# Design review: a minibinder against endolysin

Endolysin target sequence: MMKTGKRGIALMHGFEDCRLRAYPDPKTGGKPYTIGWGNTQYADGRPVGPNDVISQARADEEFVFDLITFETMIDKAVKVPLTQNQFDALVSIVYNVGPGSKYKSGILRLKNGQPSTLLRLLNAGDYKGAADQFDVWISKGSAVENGLRRRRAAEKALFLDKSA

Starting binder sequence: DAEKIREFIEKLSEIVEKLSKIYPPEVLKEFVKKEVKIFKKKSGLSDEEAKRIEKAMFEIIDML

Computed backbone of the complex, before any changes:
Amino acid sequence: MMKTGKRGIALMHGFEDCRLRAYPDPKTGGKPYTIGWGNTQYADGRPVGPNDVISQARADEEFVFDLITFETMIDKAVKVPLTQNQFDALVSIVYNVGPGSKYKSGILRLKNGQPSTLLRLLNAGDYKGAADQFDVWISKGSAVENGLRRRRAAEKALFLDKSA
Amino acid sequence: DAEKIREFIEKLSEIVEKLSKIYPPEVLKEFVKKEVKIFKKKSGLSDEEAKRIEKAMFEIIDML
């Protein structure tokens, strides 16, 4: 099973501020609150409270567990060879968008159980088509659209970078 | 320590993926709870570490 490399970690840390004090969702002005490297709930399922504070060490531990989770999901979902750069780019977009489940569509599956177009193209060996699909996951029309476009562009560039 | 946990999640995920062809998610999650409890006891993990492994496995099951 592949592990996230330095380029993937740097990319994610560059776009995910580590906040040790909980802060509100910019869309709602309240719940869900976010802490650490982007978590809205703790391991036991308890949601982040508005006045929660955690240590840097705890934030980093949660990040490592999240990486192991997403690395494992990608290993199960992707049926074609990946370079380290491609793997790191996939981890980054899954971390930000989510893997998907029957409750919410994501990079690895849609609510209806089908793979996303990105994953379907990737598993068909269409790496360039998969790369183009990064541009789709931008929350079009939302206040966060422009920020997500920049992040998807950086992730896509890493995915296409042959220097691995 | 992290490597032991990664190895456990990797191996348990292989088993769970195979079982997912037969059993629904709620059955798989109960199986995971039992396996994590055994691993916690055998490896001397804290309650918090065991809950983190369990959470990771539940998310993997929900994605499968």

Every structure and binding outcome described here is a computational prediction, and none has been measured.

## Along the target's helix from Phe65 to Lys76

The first mutant puts lysine in place of Ile60, which sits on the binder's third helix and rests against the target's Thr72 and Met73. If this mutation is made, the binder is predicted to bind far worse than the template, meaning the best design so far, here the starting sequence. No reliable bound arrangement emerges. A likely reason is the cost of burying a charge against a largely nonpolar patch.

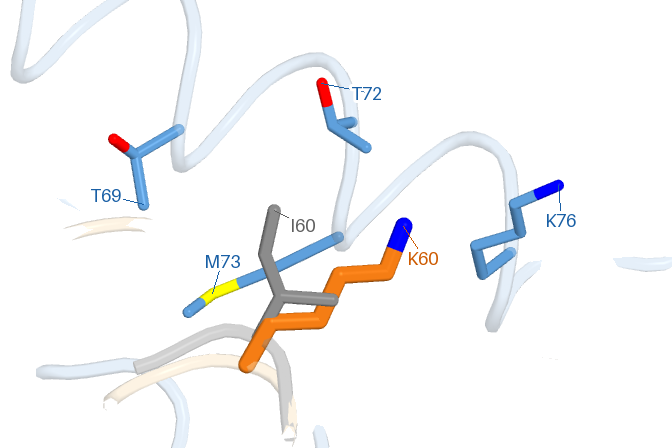
Lysine in place of Ile60, laid onto the template's pose near target Thr69, Thr72, Met73 and Lys76, with the old side chain gray, the new one orange and target residues blue. Here and below, any dashes link polar atoms that lie close in one sampled model; the discussion ignores those that don't recur across predictions.

Next comes leucine in place of Glu10, a first-helix residue that touches the target's Met1 and hydrogen bonds to its backbone. Introduced into this binder, leucine is a neutral change for predicted binding, and the template stays. Leu10 still touches Met1 but cannot make the hydrogen bond. Elsewhere, binder Ile9 reaches target Thr72, while binder Ile53 leaves target Phe65. The hydrogen bond may be worth little, or the gains and losses may cancel.

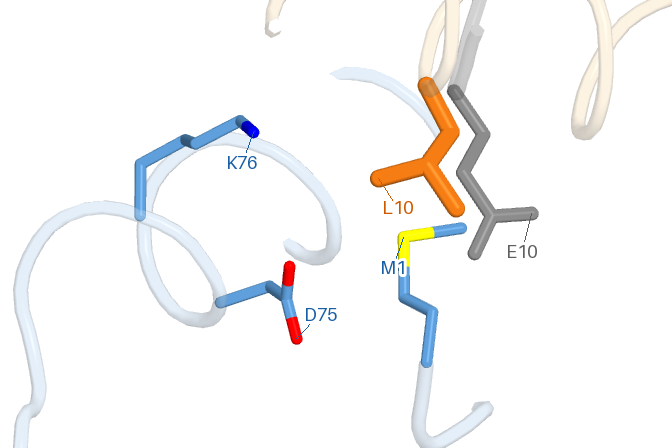
Leucine in place of Glu10, with target Met1, Asp75 and Lys76.

Threonine in place of Ile9 alters a first-helix residue that leans on the target's Ile68. In the prediction, this mutant looks like a worse binder than the template. Thr9 touches target Ile68 and Thr72, but among other shifts, binder Arg52 loses its salt bridge to target Glu61 and binder Glu10 nears the like charge of target Asp75. A smaller, polar side chain probably suits this hydrophobic surface less well.

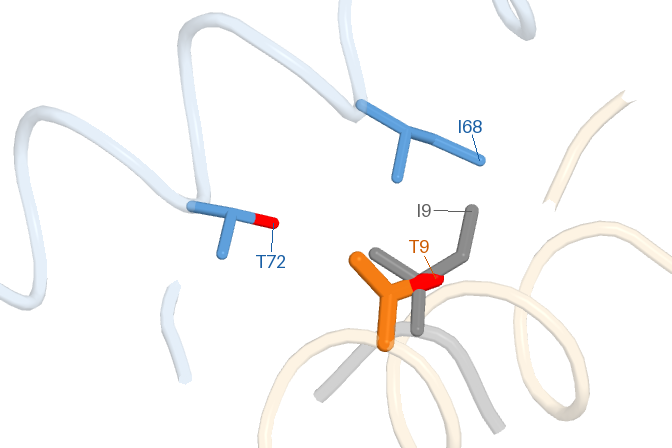
Threonine in place of Ile9, with target Ile68 and Thr72.

On the third helix, serine goes in place of Ala56, whose methyl group meets the target's Thr69. Swapped into the template, serine boosts predicted binding, and the mutation is carried forward. Ser56 keeps the contact with Thr69 and adds a hydrogen bond to it. The gain plausibly comes from giving the target's hydroxyl a partner while adding very little bulk.

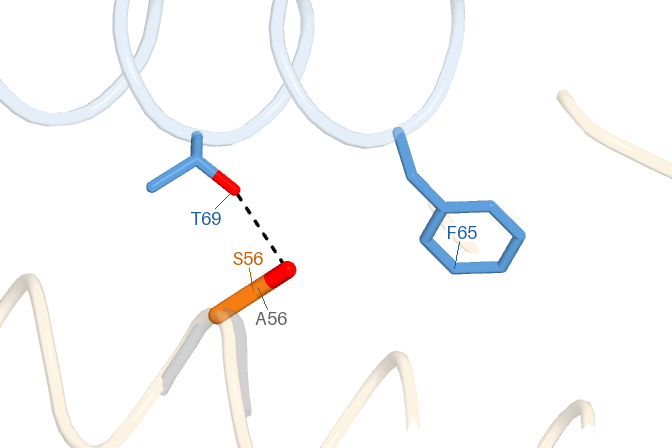
Serine in place of Ala56, with target Phe65 and Thr69.

Alanine in place of Glu17 shortens a first-helix side chain that lies against the target's Lys76 and forms a salt bridge with it. Should this mutation be made, recognition of the target is expected to continue about as before, so the template keeps Glu17. Ala17 has no lasting contact with the target. The salt bridge apparently adds little, as is common where water competes for both charges.

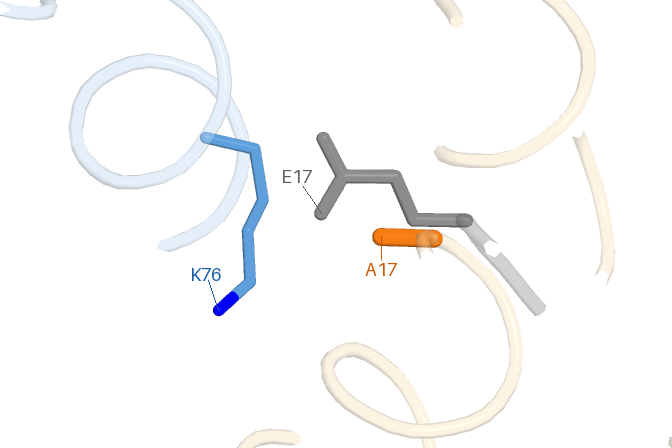
Alanine in place of Glu17, with target Lys76.

## Around the target's Glu71, Thr72 and Met73

The next mutant has glutamine in place of Arg6 on the first helix. The arginine lies along the target's Ile68 and the similarly charged Lys3, and forms a salt bridge with target Glu71. After this mutation, the binder is predicted to bind far more loosely. Gln6 touches target Met1, Lys3 and Ile68, but the bridge to Glu71 is gone, as is the one between binder Glu3 and target Lys3. Since the packing survives, the lost charge pairing is the likelier cause.

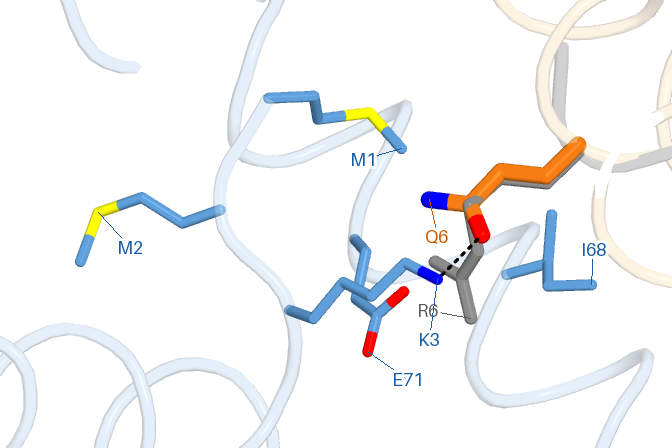
Glutamine in place of Arg6, with target Met1, Met2, Lys3, Ile68 and Glu71.

Asparagine in place of Arg6 puts a shorter amide where the arginine meets target Lys3, Ile68 and Glu71. If this mutation is made, the binder is expected to bind far worse than the template. The prediction cannot place it on the target with confidence. Asparagine presumably lacks both the charge to pair with Glu71 and the length to cover Ile68.

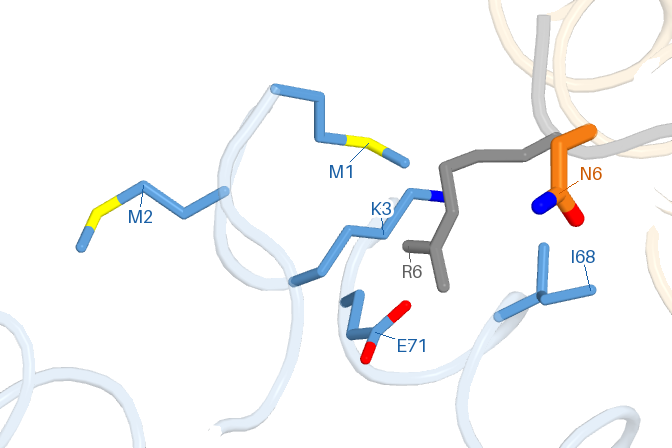
Asparagine in place of Arg6, with target Met1, Met2, Lys3, Ile68 and Glu71.

Phenylalanine in place of Ile60 brings an aromatic ring to the binder's contact with target Thr72 and Met73. Introduced into this binder, it is a large setback for predicted binding. Phe60 keeps Met73 but trades Thr72 for Lys76, which loses its salt bridge to binder Glu17. Binder Met63 gains contact with target Pro99, and binder Leu64 makes a backbone hydrogen bond to target Arg109. The ring may be too bulky for this spot, shifting the helix in a way the new contacts cannot repay.

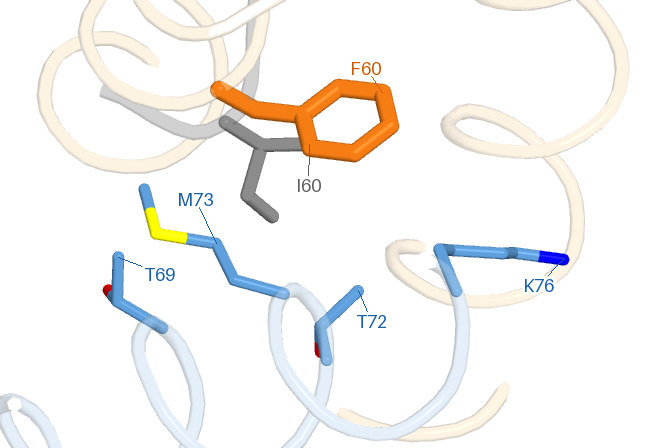
Phenylalanine in place of Ile60, with target Thr69, Thr72, Met73 and Lys76.

Tyrosine in place of Ile60 presents a ring with a hydroxyl to the same target residues, Thr72 and Met73. As modelled, this mutant looks like a far worse binder than the template. It yields no dependable complex from which to read contacts. Together with lysine and phenylalanine, it suggests that the site needs a compact nonpolar side chain.

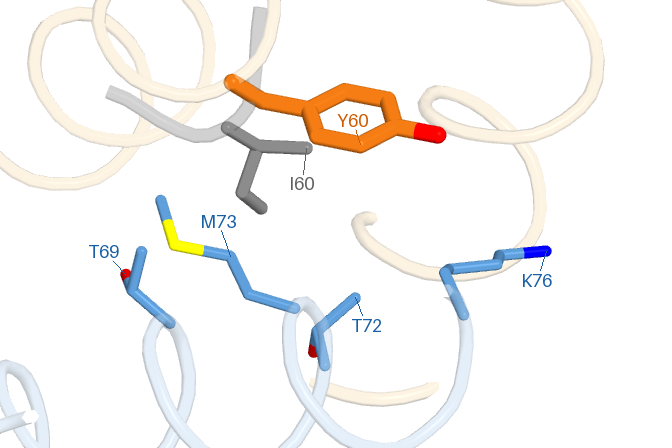
Tyrosine in place of Ile60, with target Thr69, Thr72, Met73 and Lys76.

Glutamate in place of Arg6 reverses the charge of the binder residue that pairs with target Glu71 and touches Lys3 and Ile68. Swapped into the template, it severely impairs predicted binding. The binder's position becomes uncertain. Repulsion from Glu71 may contribute, but the neutral replacements also fare very badly, so losing the arginine's salt bridge may be explanation enough.

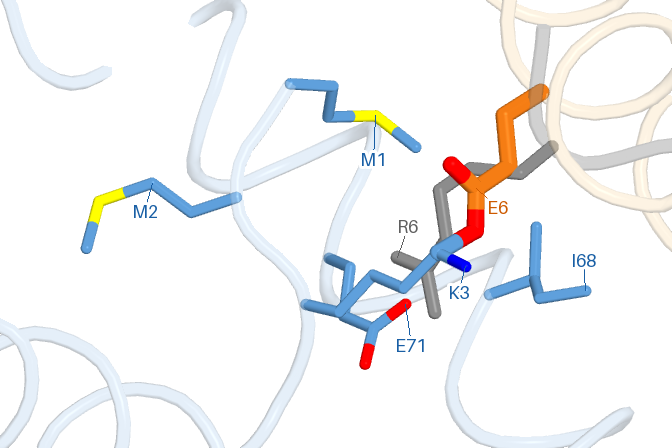
Glutamate in place of Arg6, with target Met1, Met2, Lys3, Ile68 and Glu71.

## The target's Glu61, Glu62 and the loop at Ala43

Lysine in place of Arg52 keeps a positive charge on the third helix. In the current template, the arginine touches the target's Ala43, Glu62 and Phe65, forms a salt bridge with Glu62 and sits near target Arg58. Should lysine be introduced, recognition of the target is predicted to deteriorate. Lys52 still touches Ala43 and Phe65 and bridges to both Glu61 and Glu62, so the contacts do not readily explain the loss. Arginine's broad, flat guanidinium group may simply fit better.

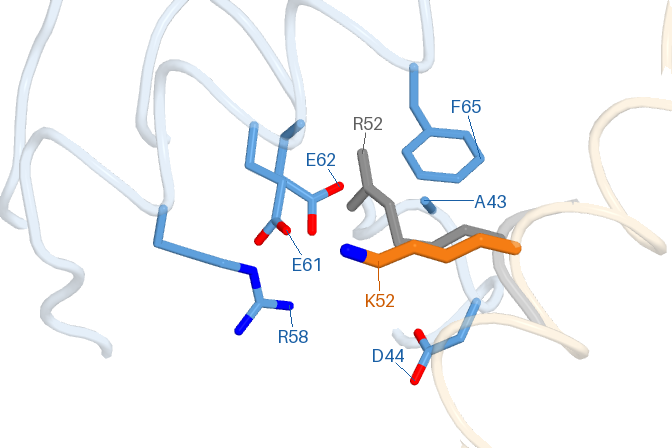
Lysine in place of Arg52, with target Ala43, Asp44, Arg58, Glu61, Glu62 and Phe65.

Glutamate in place of Arg52 puts an acid where the binder pairs with target Glu62 and touches Ala43 and Phe65. After this mutation, the binder is expected to bind far more loosely. No convincing bound structure is found. The new carboxylate probably repels target Glu61 and Glu62, outweighing any attraction to target Arg58.

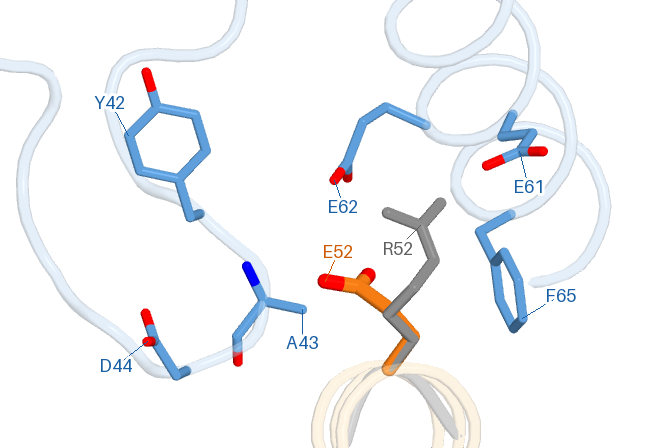
Glutamate in place of Arg52, laid onto the template's pose near target Tyr42, Ala43, Asp44, Glu61, Glu62 and Phe65.

Glutamine in place of Arg52 offers a neutral, polar side chain to the same target residues, Ala43, Glu62 and Phe65. If this mutation is made, the binder is predicted to bind worse. Gln52 stays against Ala43 and Phe65 but forms no salt bridge, and binder Glu49 now lies near the like charge of target Glu61. The acidic patch seems to need a positive partner.

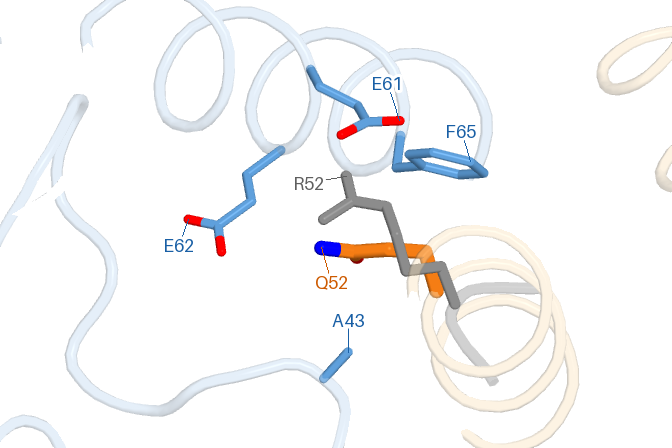
Glutamine in place of Arg52, with target Ala43, Glu61, Glu62 and Phe65.

One turn along the third helix, asparagine goes in place of Lys55, which rests on Ala43 in a target loop. Introduced into this binder, asparagine is an improvement for predicted binding, and it joins Ser56 in the template. Asn55 hydrogen bonds to the backbone of Ala43 and touches target Asp44. Binder Lys51 also meets Asp44, binder Glu48 comes near that like charge, and binder Glu10 hydrogen bonds to the backbone of target Met1. The short amide likely lets the helix settle closer to the loop and engage its backbone.

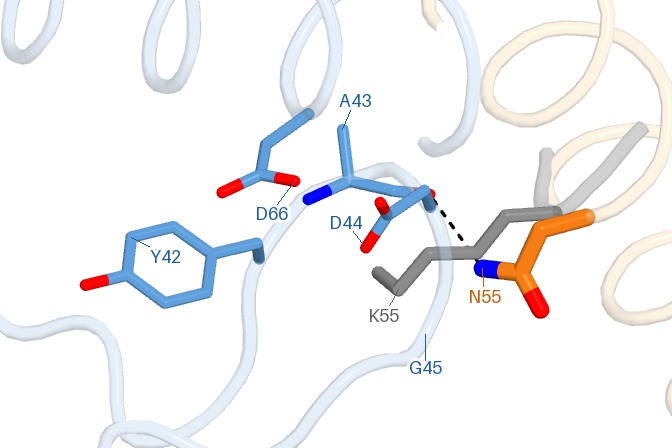
Asparagine in place of Lys55, with target Tyr42, Ala43, Asp44, Gly45 and Asp66.

## The target's amino terminus, Val64 and Ile68

Arginine in place of Glu10 reverses the charge of the binder residue that touches target Met1 and hydrogen bonds to its backbone. This mutant looks, in the prediction, like a worse binder than the template. Arg10 keeps the contact and loses the hydrogen bond. Leucine loses the same bond without penalty in an earlier template, so arginine's charge or size is the likelier problem, perhaps because the target's amino terminus is also positive.

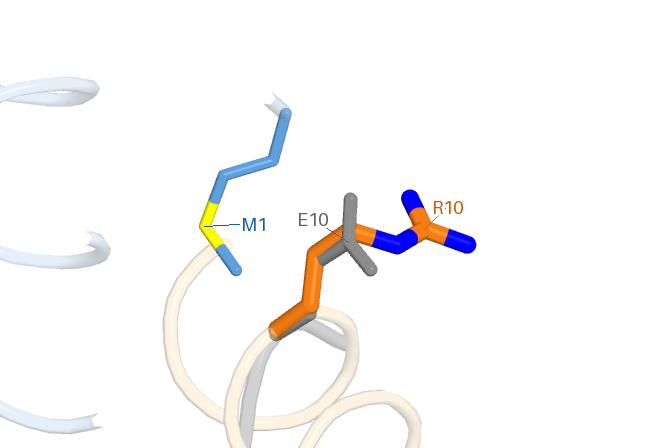
Arginine in place of Glu10, with target Met1.

At the start of the first helix, isoleucine goes in place of Ala2, which only grazes the target's Ile68. Swapped into the template, isoleucine boosts predicted binding and is kept alongside Asn55 and Ser56. Ile2 sits against target Val64 and Ile68, although binder Ile53 loses contact with target Phe65. The larger side chain probably covers hydrophobic surface that alanine leaves exposed.

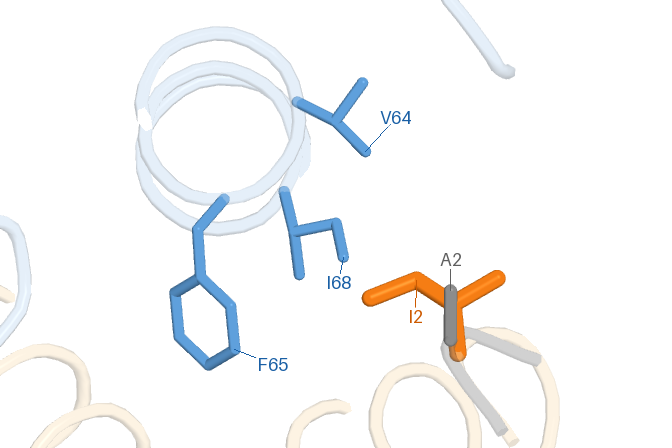
Isoleucine in place of Ala2, with target Val64, Phe65 and Ile68.

## Between the target's helix and the loop from Gln41 to Asp44

Methionine in place of Arg52 supplies a long side chain without a charge. In this template, the arginine touches target Ala43, Asp44 and Phe65 and forms salt bridges with target Glu61 and Glu62. Should this mutation be made, recognition of the target is expected to deteriorate. Met52 keeps the packing but loses the bridges. Binder Ile53 regains target Phe65, while binder Ile9 loses target Phe65 and Thr72. As with glutamine, packing alone appears unable to replace arginine's polar interactions.

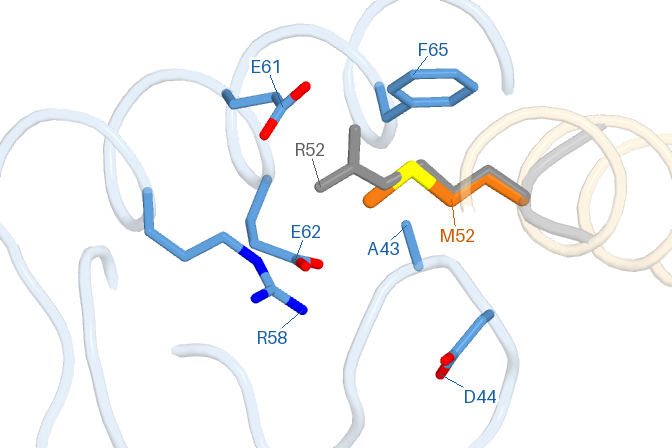
Methionine in place of Arg52, with target Ala43, Asp44, Arg58, Glu61, Glu62 and Phe65.

Arginine in place of Glu59 changes a third-helix residue that hydrogen bonds to the target's Gln41. After this mutation, the binder is predicted to bind about as before, and the template is unchanged. Arg59 gives up the hydrogen bond and only brushes target Asp66, Thr69, Phe70, Met73 and Pro99, while binder Ile53 returns to target Phe65. Tolerance of a charge reversal suggests that this position contributes little.

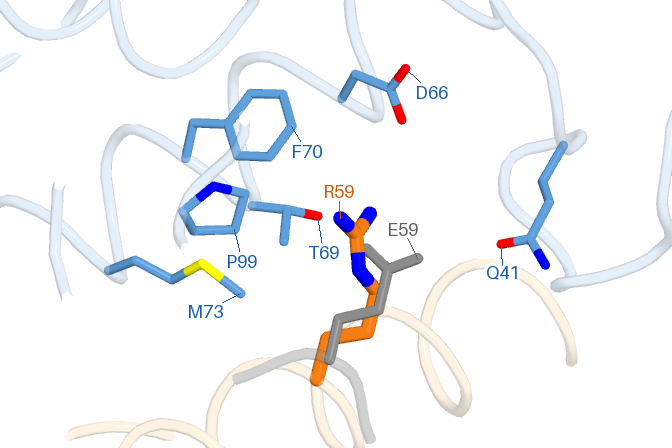
Arginine in place of Glu59, with target Gln41, Asp66, Thr69, Phe70, Met73 and Pro99.

## The whole interface

The best design carries isoleucine in place of Ala2, asparagine in place of Lys55 and serine in place of Ala56. It is predicted to bind far better than the starting design, and its interface is modelled with confidence.

Final binder sequence: DIEKIREFIEKLSEIVEKLSKIYPPEVLKEFVKKEVKIFKKKSGLSDEEAKRIENSMFEIIDML

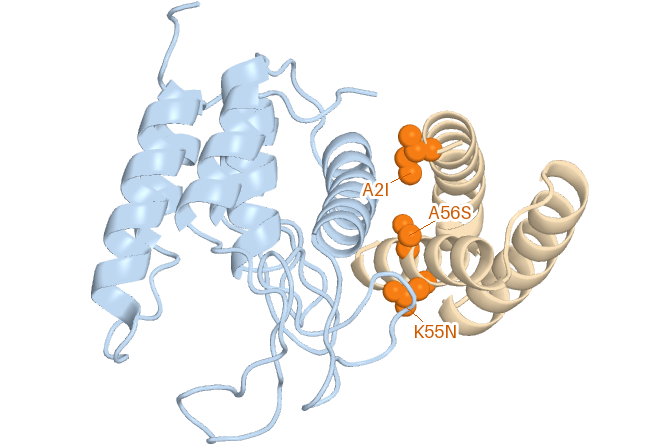
The final complex, with the target pale blue, the binder pale orange and the side chains that differ from the start shown as orange spheres.

The predictions favor a binder that covers the target's helical face at Val64, Phe65, Ile68, Thr72 and Met73 with branched aliphatic side chains, here isoleucines at binder positions 2, 9 and 60. They also favor arginines beside that strip, with binder Arg6 paired to target Glu71 and binder Arg52 to target Glu61 and Glu62. Short polar residues help where a partner lies close, as with binder Ser56 at target Thr69 and binder Asn55 at the backbone of target Ala43.

Binder positions 17 and 59 tolerate the replacements tried, and position 10 accepts leucine but fares worse with arginine. The predictions argue against threonine at position 9 and against replacing Arg52, even with lysine. They argue most strongly against lysine or an aromatic ring at position 60, an acid at position 52, and a neutral amide or an acid at position 6.